The target is Protein RecA from Acidobacteriota.

Target sequence: MRYTCTLASIYMRHLSLVKSLSHLQEEQKHSEEVALDAVGIALTRGTLSEFFGGASSGRTSLALNLLAKLTALGEVCAVVDSCDAFDPCSAAKSGVTLDSLLWVRCGGNLEQAFTAADYLVQAKGFGAVWLNLGGLPMQKLRMVPRTYWYRYRTRIKETPTLFVVTSEEPVAGSAAHRSFEIVRKDTVWSGLGRYKLLREFHLGLYSRKHFYGPQTAAKIEFDYSDV

Starting binder sequence: MRYFLFSIDFNDDKNAFEPAGFDDDDDDDDDPDDDGIYYFASFLSRLFDIFKPAFDDDDDDDEAVDFFLKIFFNAEIFFEEFFR

Co-folded model of the target and the binder:
């Protein structure tokens, strides 16, 4: 069941409910790095990271894994949904605490998606801002001026915000602190035929910004045991 | 298992001040329950705290203030129960 109403109508009914939580929101110390243990990498707060790869590569699952970690810690995150691809049910199954997530829907409009992301990074207090460019034509994305990417980097510098971009091809250039190609390796299923469930999603992460160290292979698992 | 999700259509440009006595098009009396109202107020407070430091910065903060007001007037709350 889905329920929608305007903020103004809700706010007018129950103005007194807001005050009690604000004193618990004094600035908490955030670790400078956020580990994605399932894939063996860490992302540095205040930087732009990109995960790129083809459709079904697992780039979305990796972004959801980050959001799940941060929202589980009580941080507020945002997703800029360029092409109406965000699925709240799938995000919840990935462990995202949806109560701590702002979903910005941009209706397939490239300029609106980039503008929305710009406003979110100006707030400076989000744990993560995920710009999901999936579904936008790469021809148009290649024409985005490099200054947009440098502006995001500048605005999140020295803030707790992890800015994450997902796309089919790398788009952020030198503005990306980390840039990973995501390649699907395997899927693991349980059950038979059309009744099978996806149990595991194996992927490779190939860093484009670091020439040291081994390529990372990773496993993302789905938990179907809800009680 | 129940979730609430705060959403905004970035292209919506609703100005929420309407005269008293207007009927809305979706007059089905689907007011949020107390949990939904609590969630809305709590999340809005968390969003305000996130945007508050940007208000102390340079002229770029006018865009952040405008966006926070857009959220305040235009956001929607989705909820769904997962059935066993």

All structures and binding outcomes here are computed predictions, not measurements.

The first round makes F10L and D31G in the binder, and predicted binding is essentially unaltered. F10, in a loop, rests against target V104, Q112, T115, A116 and Y119. The smaller leucine keeps V104, Q112 and a backbone hydrogen bond to target R105, while G31 only grazes the target. The ring's extra reach seems dispensable, and the starting sequence remains the working design.

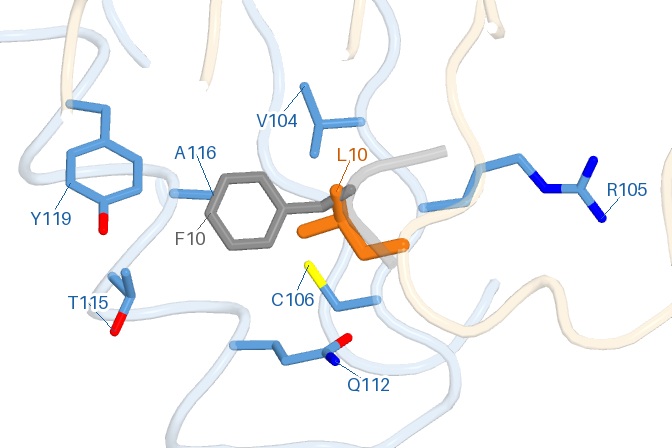
F10L near target V104, Q112 and Y119, with the old side chain gray, the new one orange and target residues blue. The close-ups each come from a single predicted structure, whose polar contacts are dashed; the text goes by what most predictions agree on, which may be fewer bonds.

Next come Y3Q and F10V, and the predicted outcome is an improvement. On the first strand, Y3 simply leans on target L98, whereas glutamine also hydrogen-bonds to its backbone and touches D99. V10 keeps the bond to target R105 and sits against C106 and Q112. The binder shifts, and its E76 gains a salt bridge to target R2. Neither mutation can be credited alone, and both are carried forward.

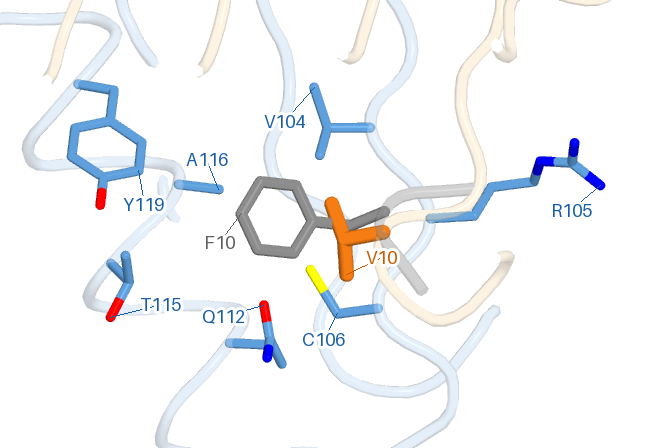
F10V with target V104, R105, C106 and Q112.

The binder bearing Q3N and N11E is predicted to underperform the working design. Asparagine, a carbon shorter than glutamine, loses the hydrogen bond to target L98. Binder residue 11 trades its bond to the backbone of target C106 for one to N109, and the salt bridge to target R2 disappears. Side-chain length may matter at both positions. The pair is dropped.

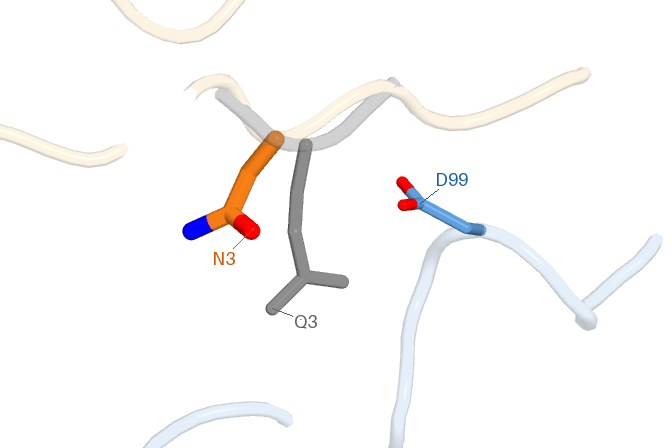
Q3N beside target D99.

In this binder, R46E with A64G sharply reduces predicted binding. R46, on the first helix, lies against target V76 and hydrogen-bonds to S100 and the backbone of G74, while A64 only brushes Q122. The variant cannot be placed reliably, so any explanation is inference: glutamate cannot donate arginine's hydrogen bonds, and glycine may loosen the second helix. Neither is kept.

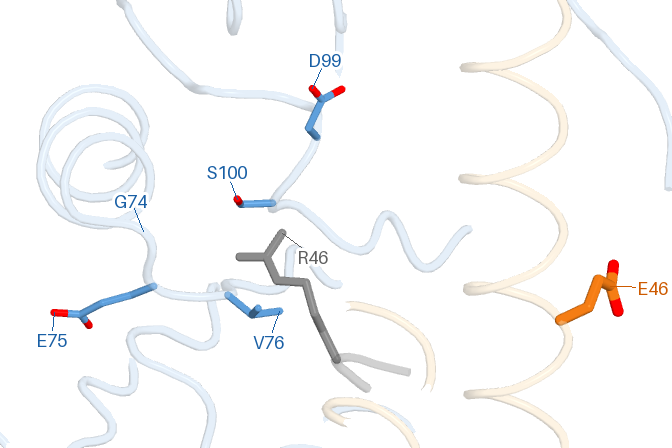
R46E, overlaid on the earlier pose, near target G74, V76 and S100.

For I50F with F51L, the modelled result is a large loss. I50 fits against target V76, A123, G125 and F126, and F51 against A123 and F126. No dependable binding position emerges for the variant. Both replacements are hydrophobic, so this patch probably selects for shape as well. The working design stands.

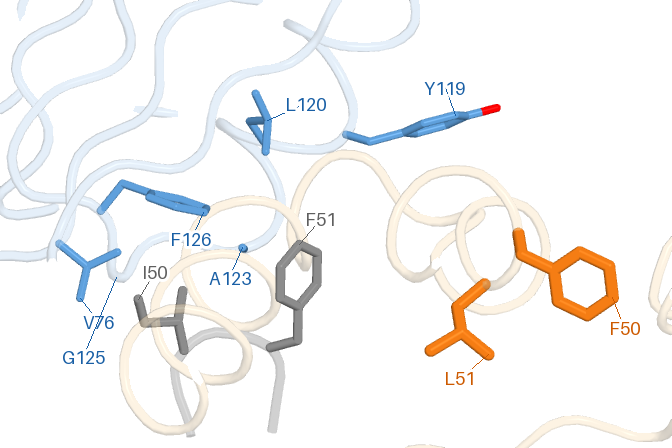
I50F and F51L, overlaid on the earlier pose, among target V76, A123, G125 and F126.

A binder carrying N11D and F51H falls far below the working design in the prediction, and its placement is again uncertain. Aspartate lacks the amide with which N11 can donate a hydrogen bond to the backbone of target C106. Histidine offers target A123 and F126 a smaller, more polar ring. Either could be responsible, and both are discarded.

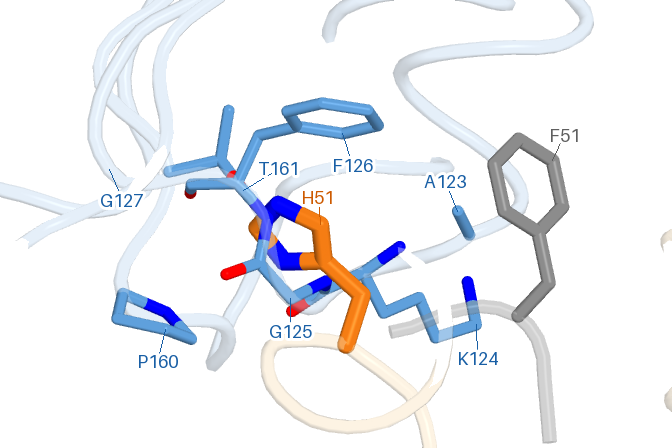
F51H, overlaid on the earlier pose, near target A123 and F126.

Introducing A20Y and F83W boosts predicted binding. Neither original residue has a steady hold on the target, and Y20 has none either. W83, at the end of the second helix, reaches target P88, C89 and L98 as the binder shifts. Covering that nonpolar surface with a larger ring is a plausible reason, though it is not tested alone. Both mutations join the working design.

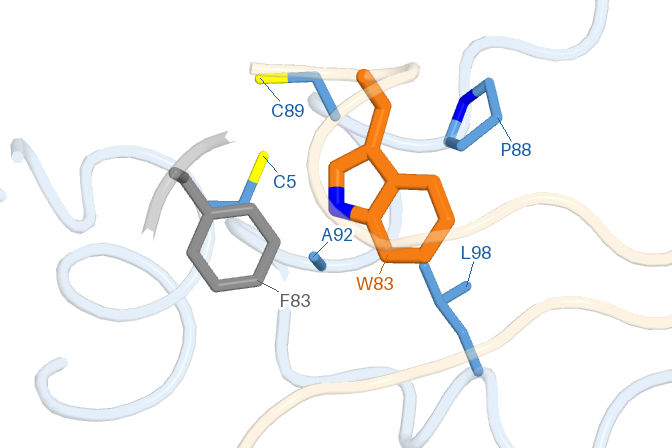
F83W with target P88, C89 and L98.

With N11T and F68L, the computed outcome is a loss. Threonine touches target C106 without asparagine's hydrogen bond, and position 68 has no steady contact before or after. Binder S7 also loses its bonds to target W103 and R105, and W83 leaves P88. New contacts elsewhere apparently do not compensate, so the pair is set aside.

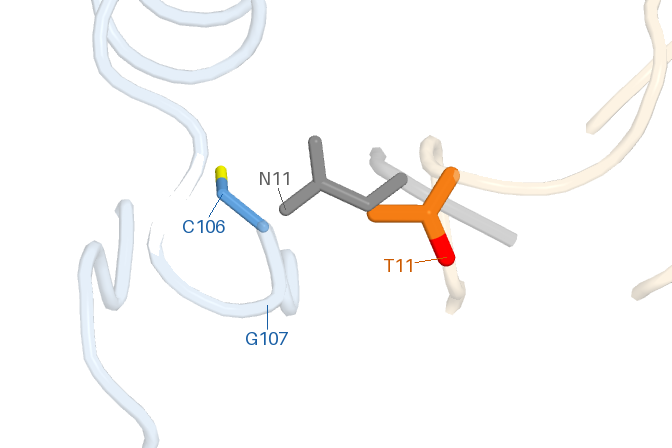
N11T beside target C106 and G107.

Pairing N11T with R46K gives a binder predicted to do far worse than the working design. T11 again lacks the bond to target C106. Lysine keeps the charge and the contact with target V76, but not the bonds to G74 and S100. Together with R46E, this suggests that arginine's broad hydrogen-bonding head matters beyond its charge. Neither mutation is retained.

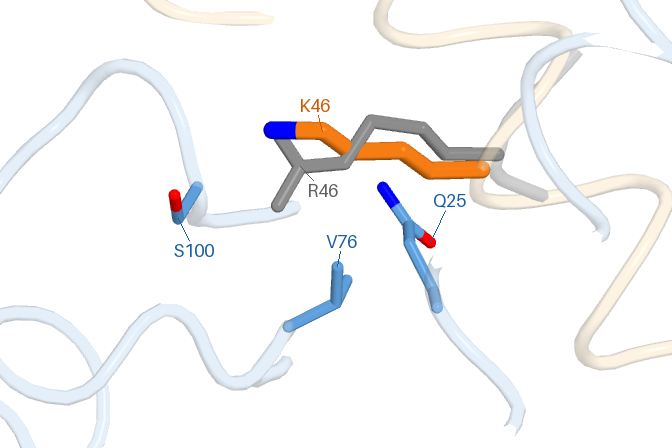
R46K near target V76 and S100.

The combination of L47M and D61E greatly weakens predicted binding. Methionine touches target F126 just as leucine does, and residue 61 stays at the fringe near target Q122, so the local contacts do not explain the drop. Farther off, binder F43 leaves target V76 and D99, and S7 loses its bond to W103. The working design is unchanged.

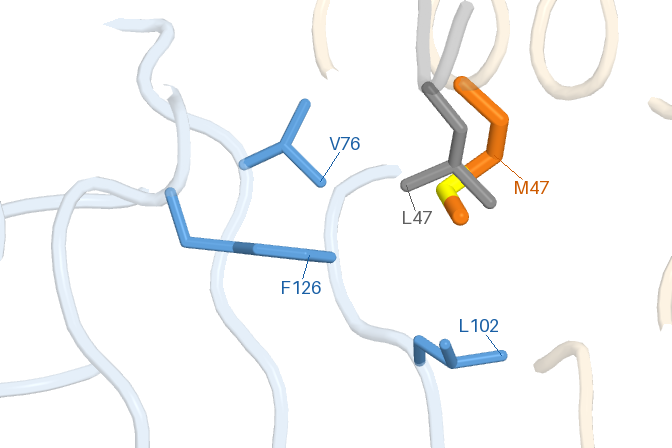
L47M with target V76, L102 and F126.

The predicted effect of I8H and Y39K is a heavy loss, with no trustworthy placement. I8 pairs its backbone with target W103 and R105 and lays its side chain on V104, while Y39 rests on target D99 and bonds to its backbone. A polar histidine may suit this strand pairing poorly, and lysine may not replace the tyrosine despite the nearby acid. Both are rejected.

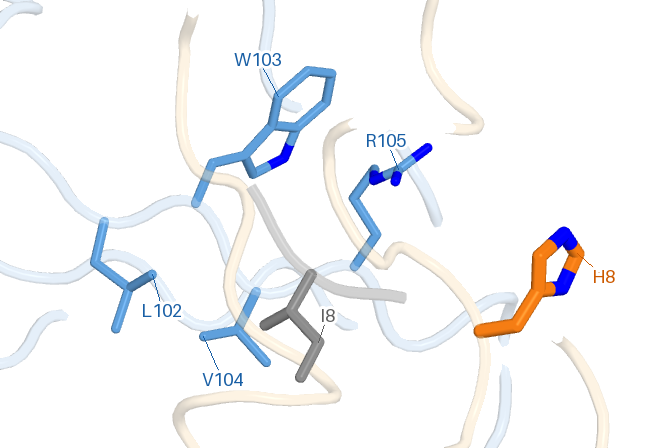
I8H, overlaid on the earlier pose, along target L102, W103, V104 and R105.

The binder with N15G and D60V is expected to outperform the working design. Position 15 has no steady target contact either way. Valine removes a charge from an acidic loop and settles against target Q122, which D60 does not hold. As the binder shifts, its Y20 meets target P88, and S7 exchanges its hydrogen bonds for packing against R105. The gain may reflect this overall reseating, and both mutations are kept.

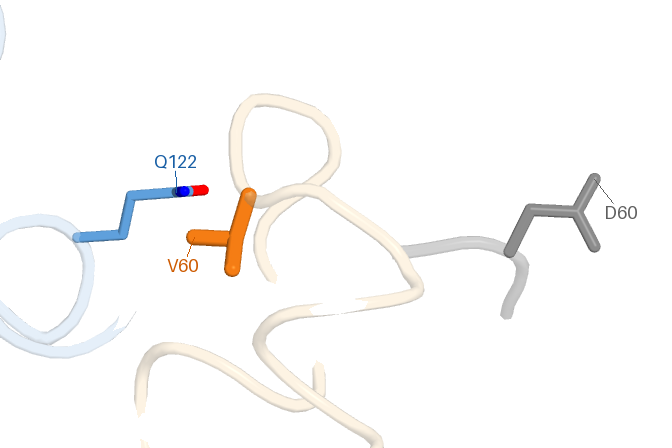
D60V beside target Q122.

Making F4L and F73K lowers predicted binding. Leucine keeps a hydrogen bond to target D99 but loses the backbone-to-backbone pairing that F4 has there, and binder R46 packs less against target S100. Position 73 stays off the target. The phenylalanines may help hold the binder's own shape, so a subtle change in fold is possible. Neither mutation is adopted.

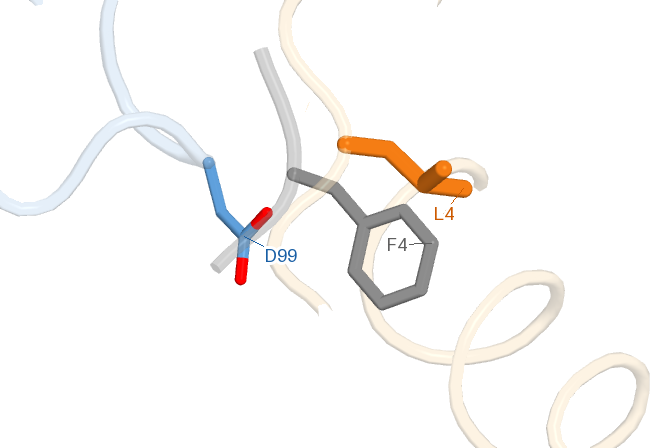
F4L next to target D99.

For N11Q with D59N, the model gives a steep loss. The longer glutamine merely skims target C106, G107, N109 and Q112, without asparagine's backbone bond. Residue 59 loses a faint touch on target Q122, and the binder moves. Every replacement of N11 has fared worse, which points to a precise fit, although each came with a second mutation. The pair is left behind.

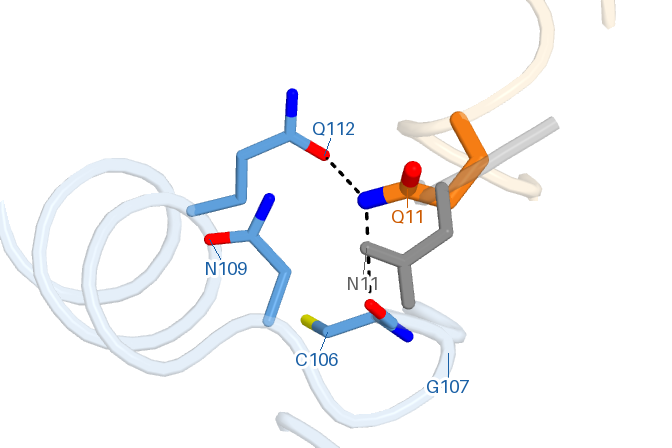
N11Q among target C106, G107, N109 and Q112.

The binder bearing F67W and F72H performs much like the working design in the prediction. Tryptophan keeps phenylalanine's contacts with target Y119 and L120 and adds V104 and A116, while position 72 stays clear of the target. There appears to be room for a bigger ring, but the pair brings no clear benefit and is not kept.

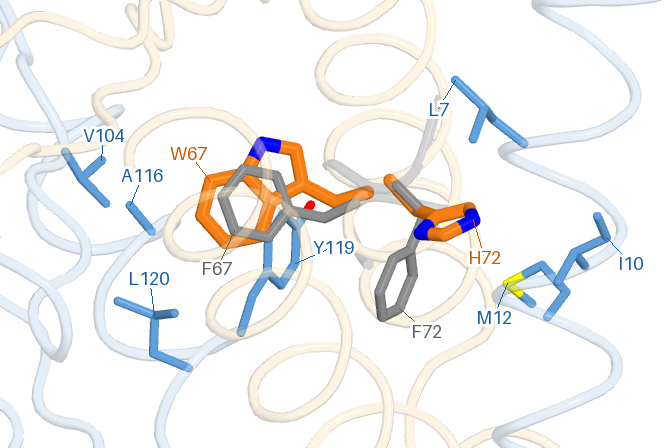
F67W and F72H with target V104, A116, Y119 and L120.

The best design overall carries Y3Q, F10V, N15G, A20Y, D60V and F83W. It is predicted to bind far better than the start, with a confidently modelled interface.

Final binder sequence: MRQFLFSIDVNDDKGAFEPYGFDDDDDDDDDPDDDGIYYFASFLSRLFDIFKPAFDDDDVDDEAVDFFLKIFFNAEIFFEEFWR

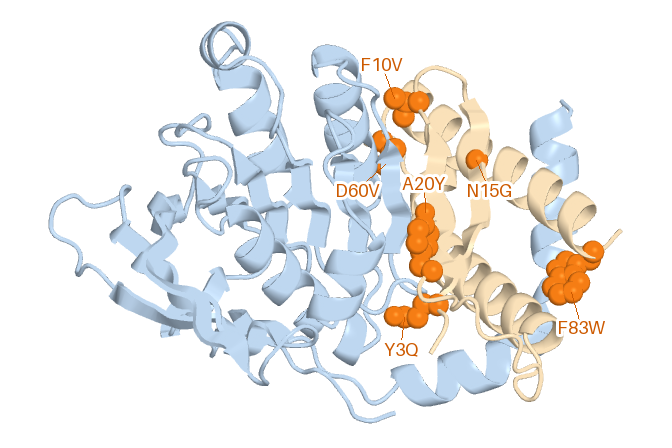
The final complex, with the target pale blue, the binder pale orange and side chains that differ from the start as orange spheres.

The predictions favor a binder whose first strand pairs with the target's backbone, through F4 at target D99 and through F6, I8 and V10 at target W103 and R105. At its ends, they favor glutamine at binder position 3 and asparagine at 11, which hydrogen-bond to the backbones of target L98 and C106. A small hydrophobic residue suffices at 10.

Nonpolar packing carries much of the rest: binder F43 on target L101 and L102, binder L47, I50 and F51 around target F126, and an aromatic residue at 67 against target Y119 and L120. Binder position 46 favors arginine, bonded to target S100. At the edge, binder V60 meets target Q122, while D57 and D61 form salt bridges with target K124 and R155. Binder Y20 covers target P88 and L98, where W83 no longer has a steady contact in the final model.

The predictions argue against shortening Q3, replacing N11 or R46, putting histidine at 8 or 51, and reshaping the hydrophobic residues around target F126, even conservatively. Because mutations came in pairs, these cautions are strongest where several replacements agree, at binder positions 11, 46 and 51.